Student: The target is the bacterial molybdopterin synthase sulfur carrier subunit, with this sequence: MKLNVLLFGVTKEIIGESPQQIEIQGETVKDLRDHLLNNYSKLSGLNSLMIAVNNEYAENDLQLKESDEIALIPPVSGG

The starting minibinder is: SNAALRAAFQLVDAAKRHPDEYGFEFNEAAFDRFLRENGIDFIYKGATEDERDLMRLFHGIAVNIVKKLKAQ

Folding the sequences together gives this model.
């Protein structure tokens, strides 16, 4: 499925410009997270990577639609 | 940068702690009022477009939290 993903802060430095179109083989937030970590290993160096879907924090088992607004939220350092 | 991101987390934290004090609506006037009431409108005005987009995202998250809390 093809997802439109908003990137902020360090995730732009690791992945690219925002928004980014990302194609995954699965349908869940976990599938997206796994795809990102497999393709962008520098993401594993972050203390946390939060995923928001349609303005809500999303758990790994959430089913995704291609119409969803997805955002990667970097960790707050120092804060 | 970090100031905008910390302000964005403060928006969500304020919504969780005081949901009855915020009449969250999905529109620009409600967002602008929320920024002023929390003393972060200066950070928003001085932020980059990416940082403003992040603060708008967190405003949406805060609104959804309040809606869920009030629906219970």

Tutor: All the structures and outcomes we discuss are computed predictions, not laboratory measurements.

Student: What does the binder mutation F58V, in helix 3, do to complex formation? The starting design has no reliable pose, so Phe58 has no known partners.

Tutor: Complex formation is predicted to be disfavoured. This variant has no reliable pose either, so contacts can't explain it. The starting design remains our template, the best design so far.

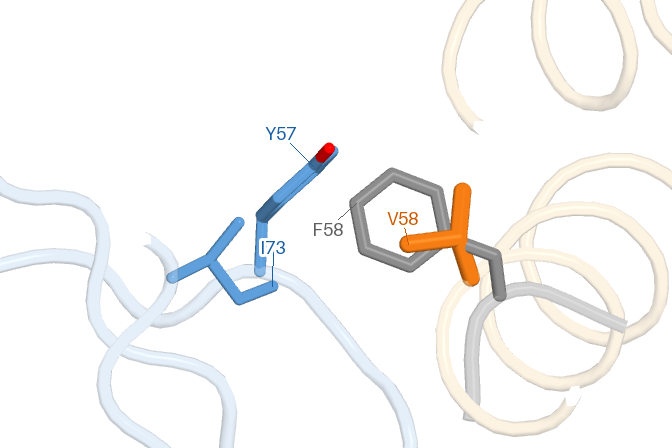
F58V is shown near target Tyr57 and Ile73, with the old side chain gray, the new one orange and target residues blue. Each close-up shows one of several predicted models, with close polar atoms joined by dashes; only those that persist from model to model count as bonds in the text.

Student: Does L5E, in helix 1, make the binder less effective? Leu5's partners are also unknown.

Tutor: Yes, it is predicted to be less effective. The binder's placement is still too uncertain to suggest why, and Leu5 stays.

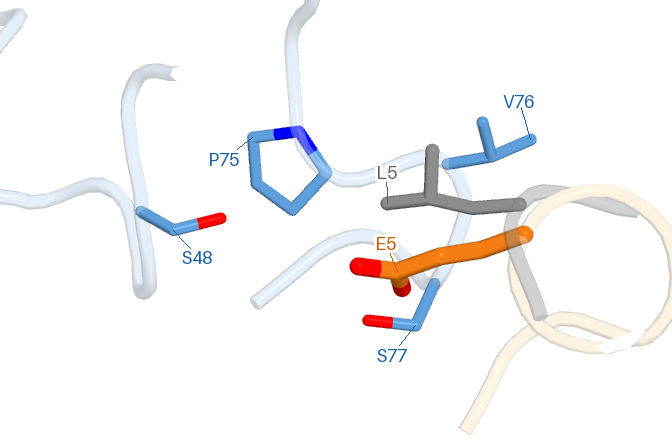
L5E is shown near target Ser48, Pro75, Val76 and Ser77, with the old binder laid onto the new pose.

Student: G60K replaces a helix 3 glycine with no assignable contacts. If built, would this variant beat the template?

Tutor: Most likely, yes, and it becomes the template. A credible pose appears, with binder Lys60 against target Asn55. That contact may help, as may replacing glycine, which tends to destabilize helices.

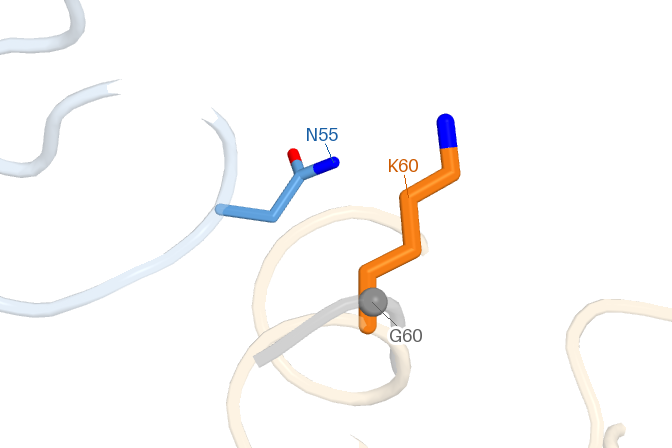
G60K is shown beside target Asn55.

Student: Good or bad for binding: K60Q, changing that lysine beside target Asn55 to glutamine?

Tutor: Good, by a large predicted margin, so it is carried forward. Gln60 still meets target Asn55, and binder Leu57 gains a contact with target Ile73. A shorter, neutral amide may suit the asparagine and let the helix settle against the hydrophobic surface nearby.

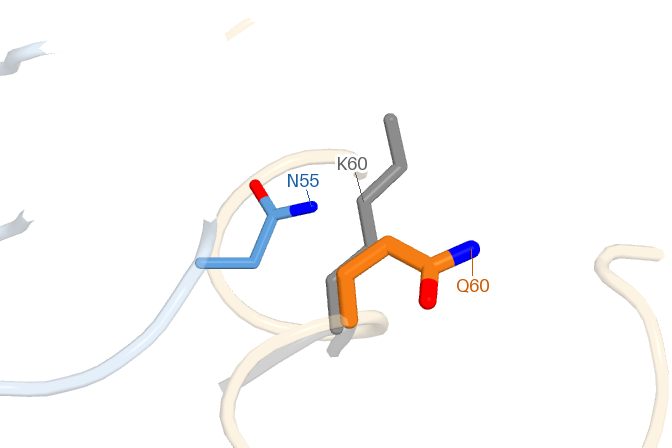
K60Q is shown with target Asn55.

Student: Now take Y22L, D53Q and Q60K together. On the binder, loop residue Tyr22 has no lasting target contact, Asp53 in helix 3 grazes target Phe8, and Gln60 meets target Asn55. True or false: this variant binds less tightly than the template?

Tutor: True, far less tightly in the prediction. Leu22 finds no steady partner, Gln53 leans on target Phe8, and Lys60 stays against target Asn55. Binder Asn2 gains a hydrogen bond to the target's Ser77 backbone, but Leu57 loses target Ile73. That loss may matter, though this variant can't apportion blame.

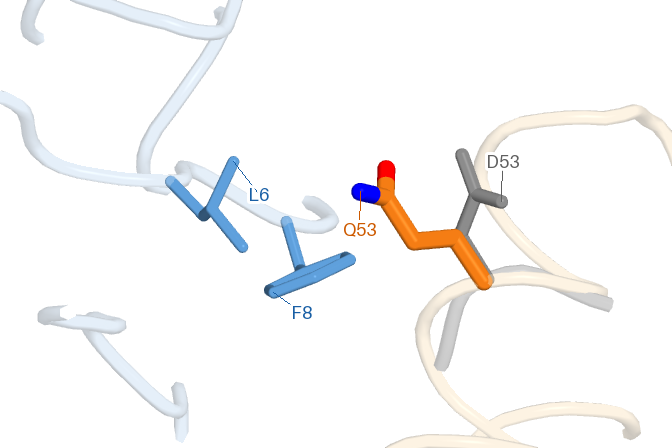
D53Q is shown near target Leu6 and Phe8.

Student: Binder Phe9, in helix 1, nestles against target Met50, Ile73 and Val76. Is F9Y going to bind worse?

Tutor: Yes, it is predicted to be much worse, so the template stands. Tyr9 keeps target Ile73 and Val76 and hydrogen-bonds to the backbone of target Pro74, but loses Met50. Binder Val12 and Leu54 gain contacts with target Tyr57 and Ile73, respectively. Burying a hydroxyl may cost more than these gains repay in this template.

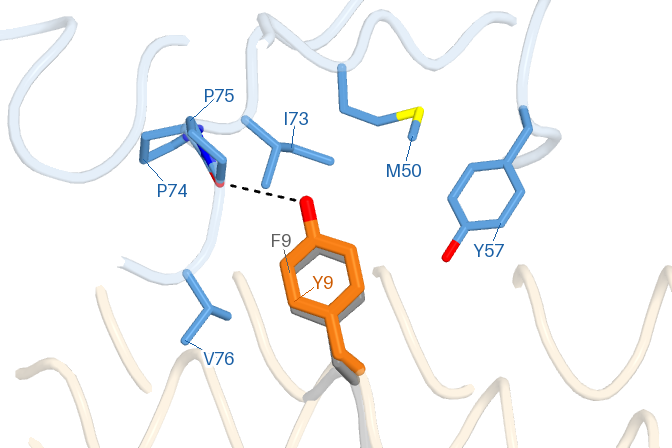
F9Y is shown among target Met50, Tyr57, Ile73, Pro74, Pro75 and Val76.

Student: Binder Phe58 now rests on target Ile73. How should F58M affect complex formation?

Tutor: It is predicted to be strongly disfavoured. Met58 still reaches target Ile73, but binder Phe9 loses target Met50. The rigid ring probably supports this hydrophobic cluster better than a flexible chain can.

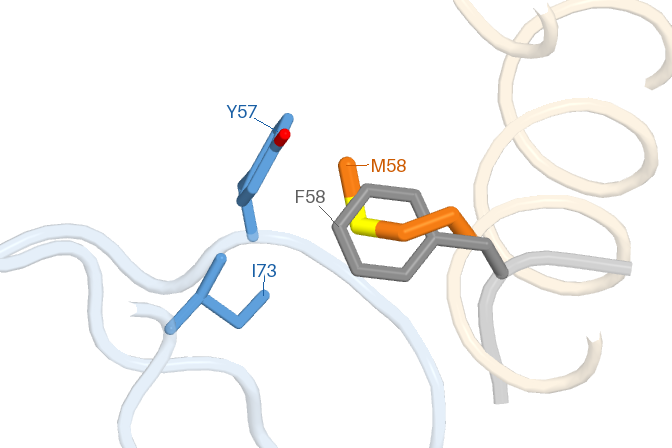
F58M is shown near target Tyr57 and Ile73.

Student: Glu21 lies in a binder loop with no persistent target contact. Does E21L make the binder less effective?

Tutor: Yes, far less effective by prediction, and the pose becomes uncertain. Interface contacts don't explain this. Perhaps the glutamate matters to the binder's own fold.

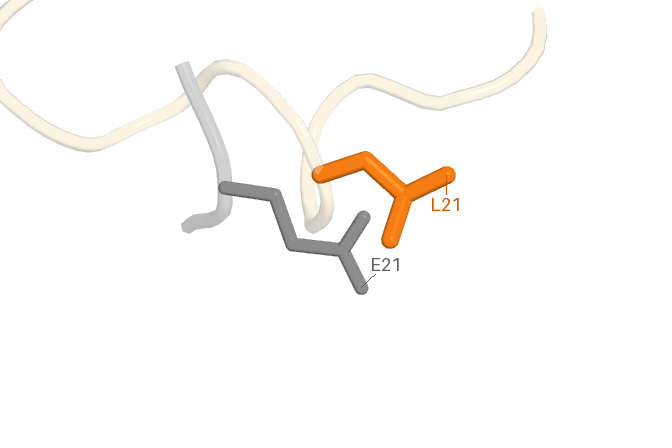
E21L is shown with no target residue close enough to draw.

Student: Binder Leu5 touches target Pro74, Leu57 in helix 3 touches target Phe8, Asn55 and Ile73, and Gln60 shares that Asn55. Would a variant with L5Q, L57T and Q60I beat the template?

Tutor: Probably not; it is expected to fall far short, with no dependable pose. Trading two leucines for polar residues plausibly weakens hydrophobic packing, but the three effects can't be separated.

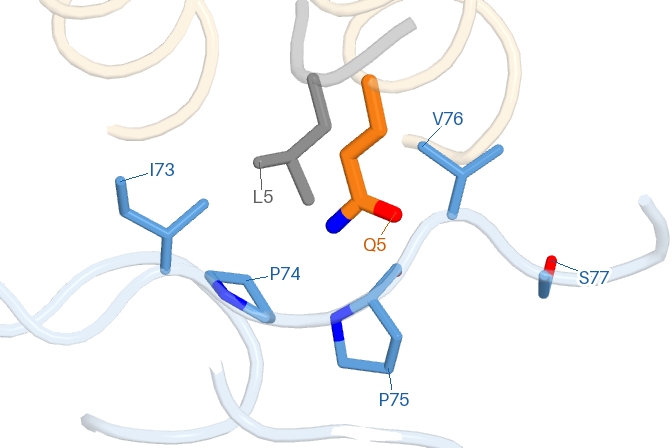
L5Q is shown near target Ile73, Pro74, Pro75, Val76 and Ser77.

Student: Good or bad for binding: F9Y, Y22L and D50E together? Binder Phe9 contacts target Met50, Ile73 and Val76, binder Tyr22 has no steady partner, and Asp50 in helix 3 forms a salt bridge with target Lys12.

Tutor: Good, the prediction says, and all three enter the template. Glu50 keeps the salt bridge and adds a hydrogen bond to the target's Gly9 backbone, perhaps through its longer reach. Tyr9 again touches target Ile73 and Val76 and bonds to the Pro74 backbone, while Leu22 makes no lasting contact. Binder Asn2 gains a hydrogen bond to target Ser77, and binder Leu54 reaches target Ile73. Since F9Y alone fares much worse, its companions seem to matter, but neither is isolated.

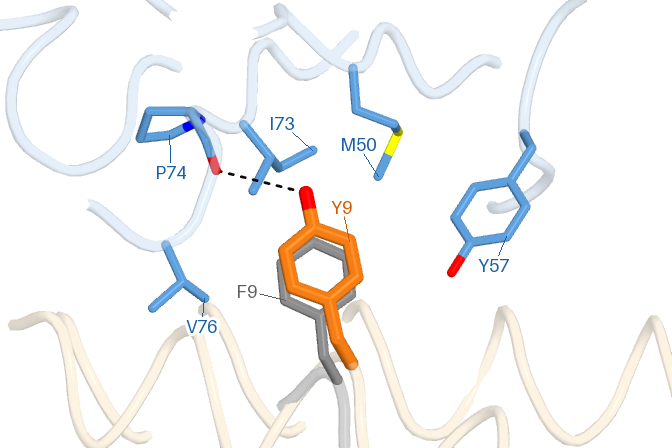
F9Y is shown among target Met50, Tyr57, Ile73, Pro74 and Val76.

Student: Binder Asp53 only brushes target Phe8. True or false: D53Q alone binds less tightly than the new template?

Tutor: True, with a large predicted loss. Both Gln53 and binder Glu50 now lie against target Phe8, so added contact is no guarantee of improvement. The contacts give no clear reason, though aspartate's charge may be useful.

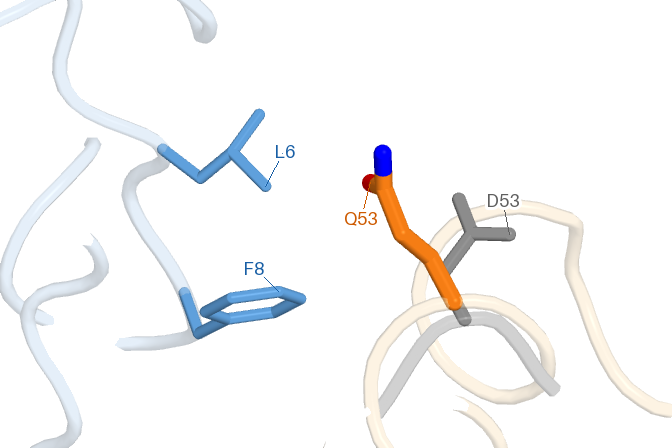
D53Q is shown beside target Leu6 and Phe8.

Student: Is Q60K alone, replacing the glutamine against target Asn55, going to bind worse?

Tutor: Yes, far worse as modelled. Lys60 keeps that contact, and binder Leu5 and Glu50 pick up target Val76 and Phe8, respectively. But binder Leu57 again loses target Ile73, supporting the idea that glutamine seats helix 3 better.

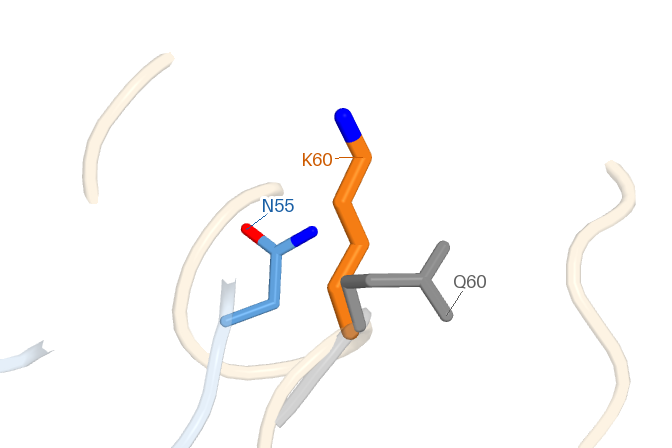
Q60K is shown next to target Asn55.

Student: What about complex formation with N27D? Asn27 sits in a binder strand and has no regular target partner.

Tutor: It is predicted to be essentially unaffected, so the template keeps Asn27. Asp27 has no steady contact either, and its charge is probably too remote to matter.

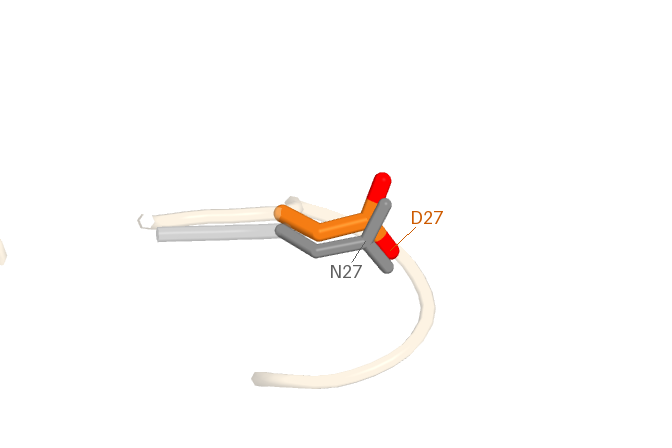
N27D is shown with no target residue in drawing range.

Student: Binder Val12, in helix 1, sits against target Tyr57. Does V12Y make the binder less effective?

Tutor: Yes, the computed binding is much poorer, and no trustworthy pose remains. A bulky tyrosine probably doesn't fit the space that valine occupies.

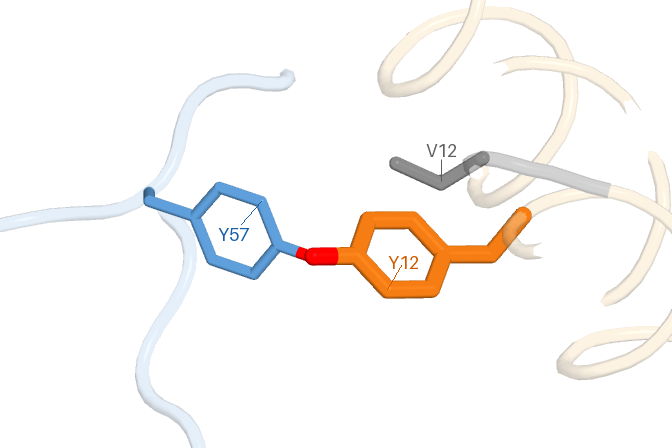
V12Y is shown beside target Tyr57.

Student: Binder Ala29, in helix 2, has no steady partner, while Asp53 skims target Phe8 and Gln60 meets target Asn55. If built, would A29D with D53Q and Q60K beat the template?

Tutor: Probably not; it is predicted to trail by a long way. Asp29 finds no steady partner, and Gln53 and Lys60 keep the old contacts. Binder Glu50 gains target Phe8, but binder Leu54 and Phe58 lose target Ile73 and Met50, respectively, suggesting looser hydrophobic packing. D53Q and Q60K are each harmful alone, so A29D need not be at fault.

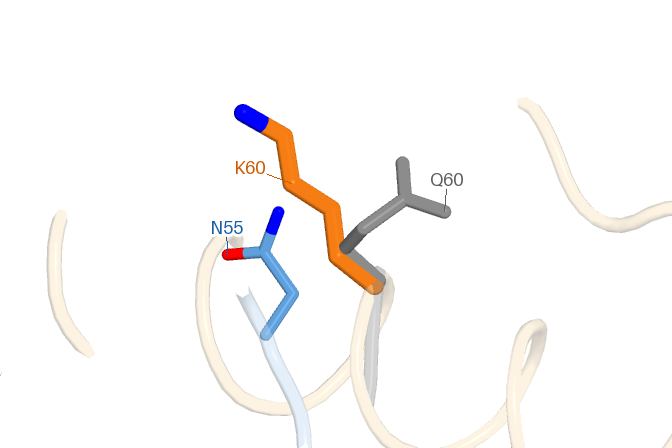
Q60K is shown with target Asn55.

Student: Binder Leu54, in helix 3, contacts target Phe8 and Ile73. Good or bad for binding: L54Y?

Tutor: Very bad, according to the prediction, and the binder can no longer be placed with confidence. The larger, polar-tipped ring likely crowds a hydrophobic site that suits leucine.

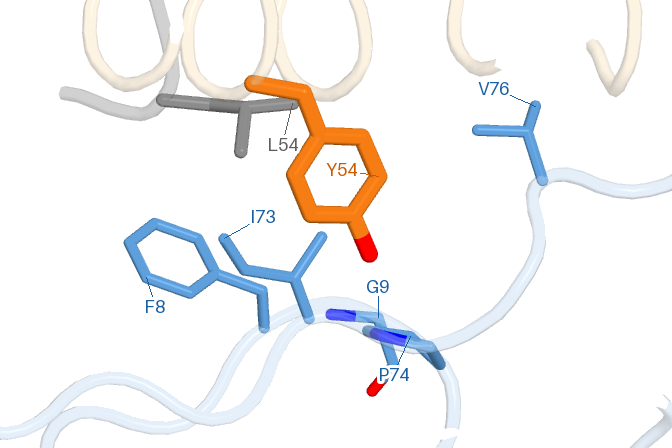
L54Y is shown among target Phe8, Gly9, Ile73, Pro74 and Val76.

Student: Consider L5S, L57A and Q60E. Leu5 rests on target Pro74, Leu57 on target Phe8, Asn55 and Ile73, and Gln60 on target Asn55. True or false: this variant binds less tightly?

Tutor: True, it is expected to bind far less tightly, and it has no clear pose. Shrinking both leucines probably strips away packing, though the new charge could also contribute.

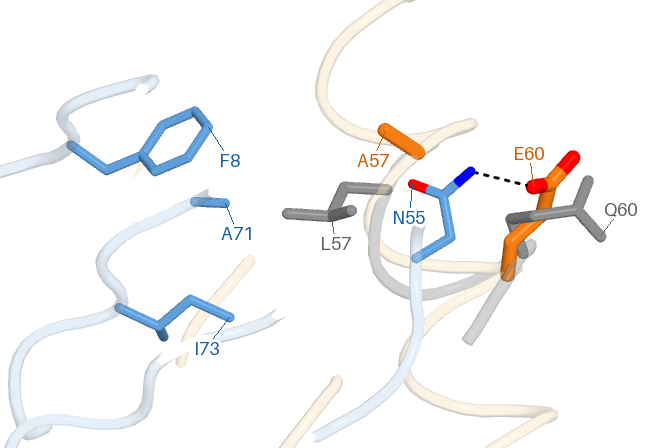
L57A and Q60E are shown near target Phe8, Asn55, Ala71 and Ile73.

Student: In this template, binder Phe58 touches both target Met50 and Ile73. Is F58M going to bind worse here?

Tutor: Yes, it is predicted to be worse, though the drop is smaller than before. Met58 keeps target Ile73 but loses Met50, and binder Asn2 loses a hydrogen bond to target Ser77. Binder Leu5 gains packing with target Val76, and Glu50 with target Phe8 and Lys12. Both F58M variants give up a contact with target Met50, suggesting that the ring helps cover it.

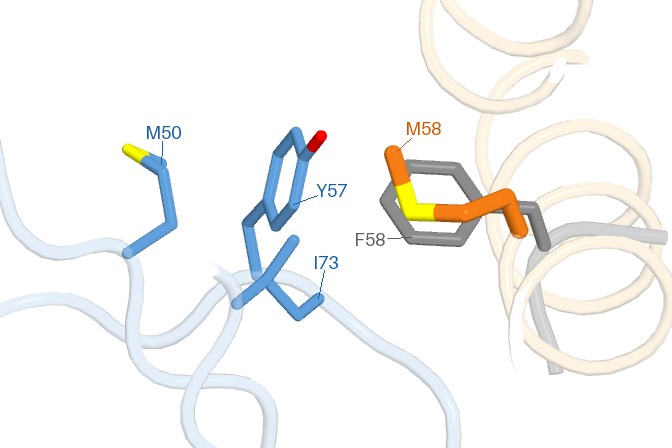
F58M is shown near target Met50, Tyr57 and Ile73.

Student: Which design is best overall?

Tutor: The one carrying F9Y, Y22L, D50E and G60Q, which has a confidently modelled interface and is predicted to bind far better than the start. Its sequence is: SNAALRAAYQLVDAAKRHPDELGFEFNEAAFDRFLRENGIDFIYKGATEEERDLMRLFHQIAVNIVKKLKAQ

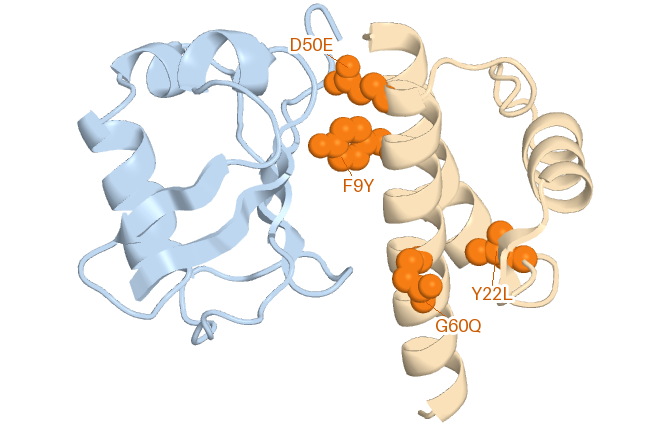
The whole final complex is shown with the target pale blue, the binder pale orange and side chains that differ from the start as orange spheres.

Student: So what does this target want from a binder?

Tutor: The predictions favour a closely fitted hydrophobic face made by helices 1 and 3. Binder Leu54, Leu57 and aromatic Phe58 gather around target Ile73, with the leucines also covering target Phe8 and the ring covering target Met50. Binder Leu5 and a compact Val12 meet target Pro74 and Tyr57. Binder position 9 sets a ring against target Ile73 and Val76, with tyrosine favoured only alongside Y22L and D50E.

Polar residues border that face. A neutral Gln60 suits target Asn55, and an acid at binder position 50 pairs with target Lys12. Other modelled contacts are untested by mutation: binder Asn2 with target Ser77, Arg6 with target Val76, Ile61 with target Asn55 and Tyr57, Asn64 with target Asn55 and Glu56, and a salt bridge from Lys68 to target Glu56.

On the binder, the predictions argue against tyrosine at 12 or 54, valine or methionine at 58, glycine or lysine at 60, and combinations that make Leu5 and Leu57 small or polar. They also favour keeping Glu21 and Asp53, however little these acids touch the target.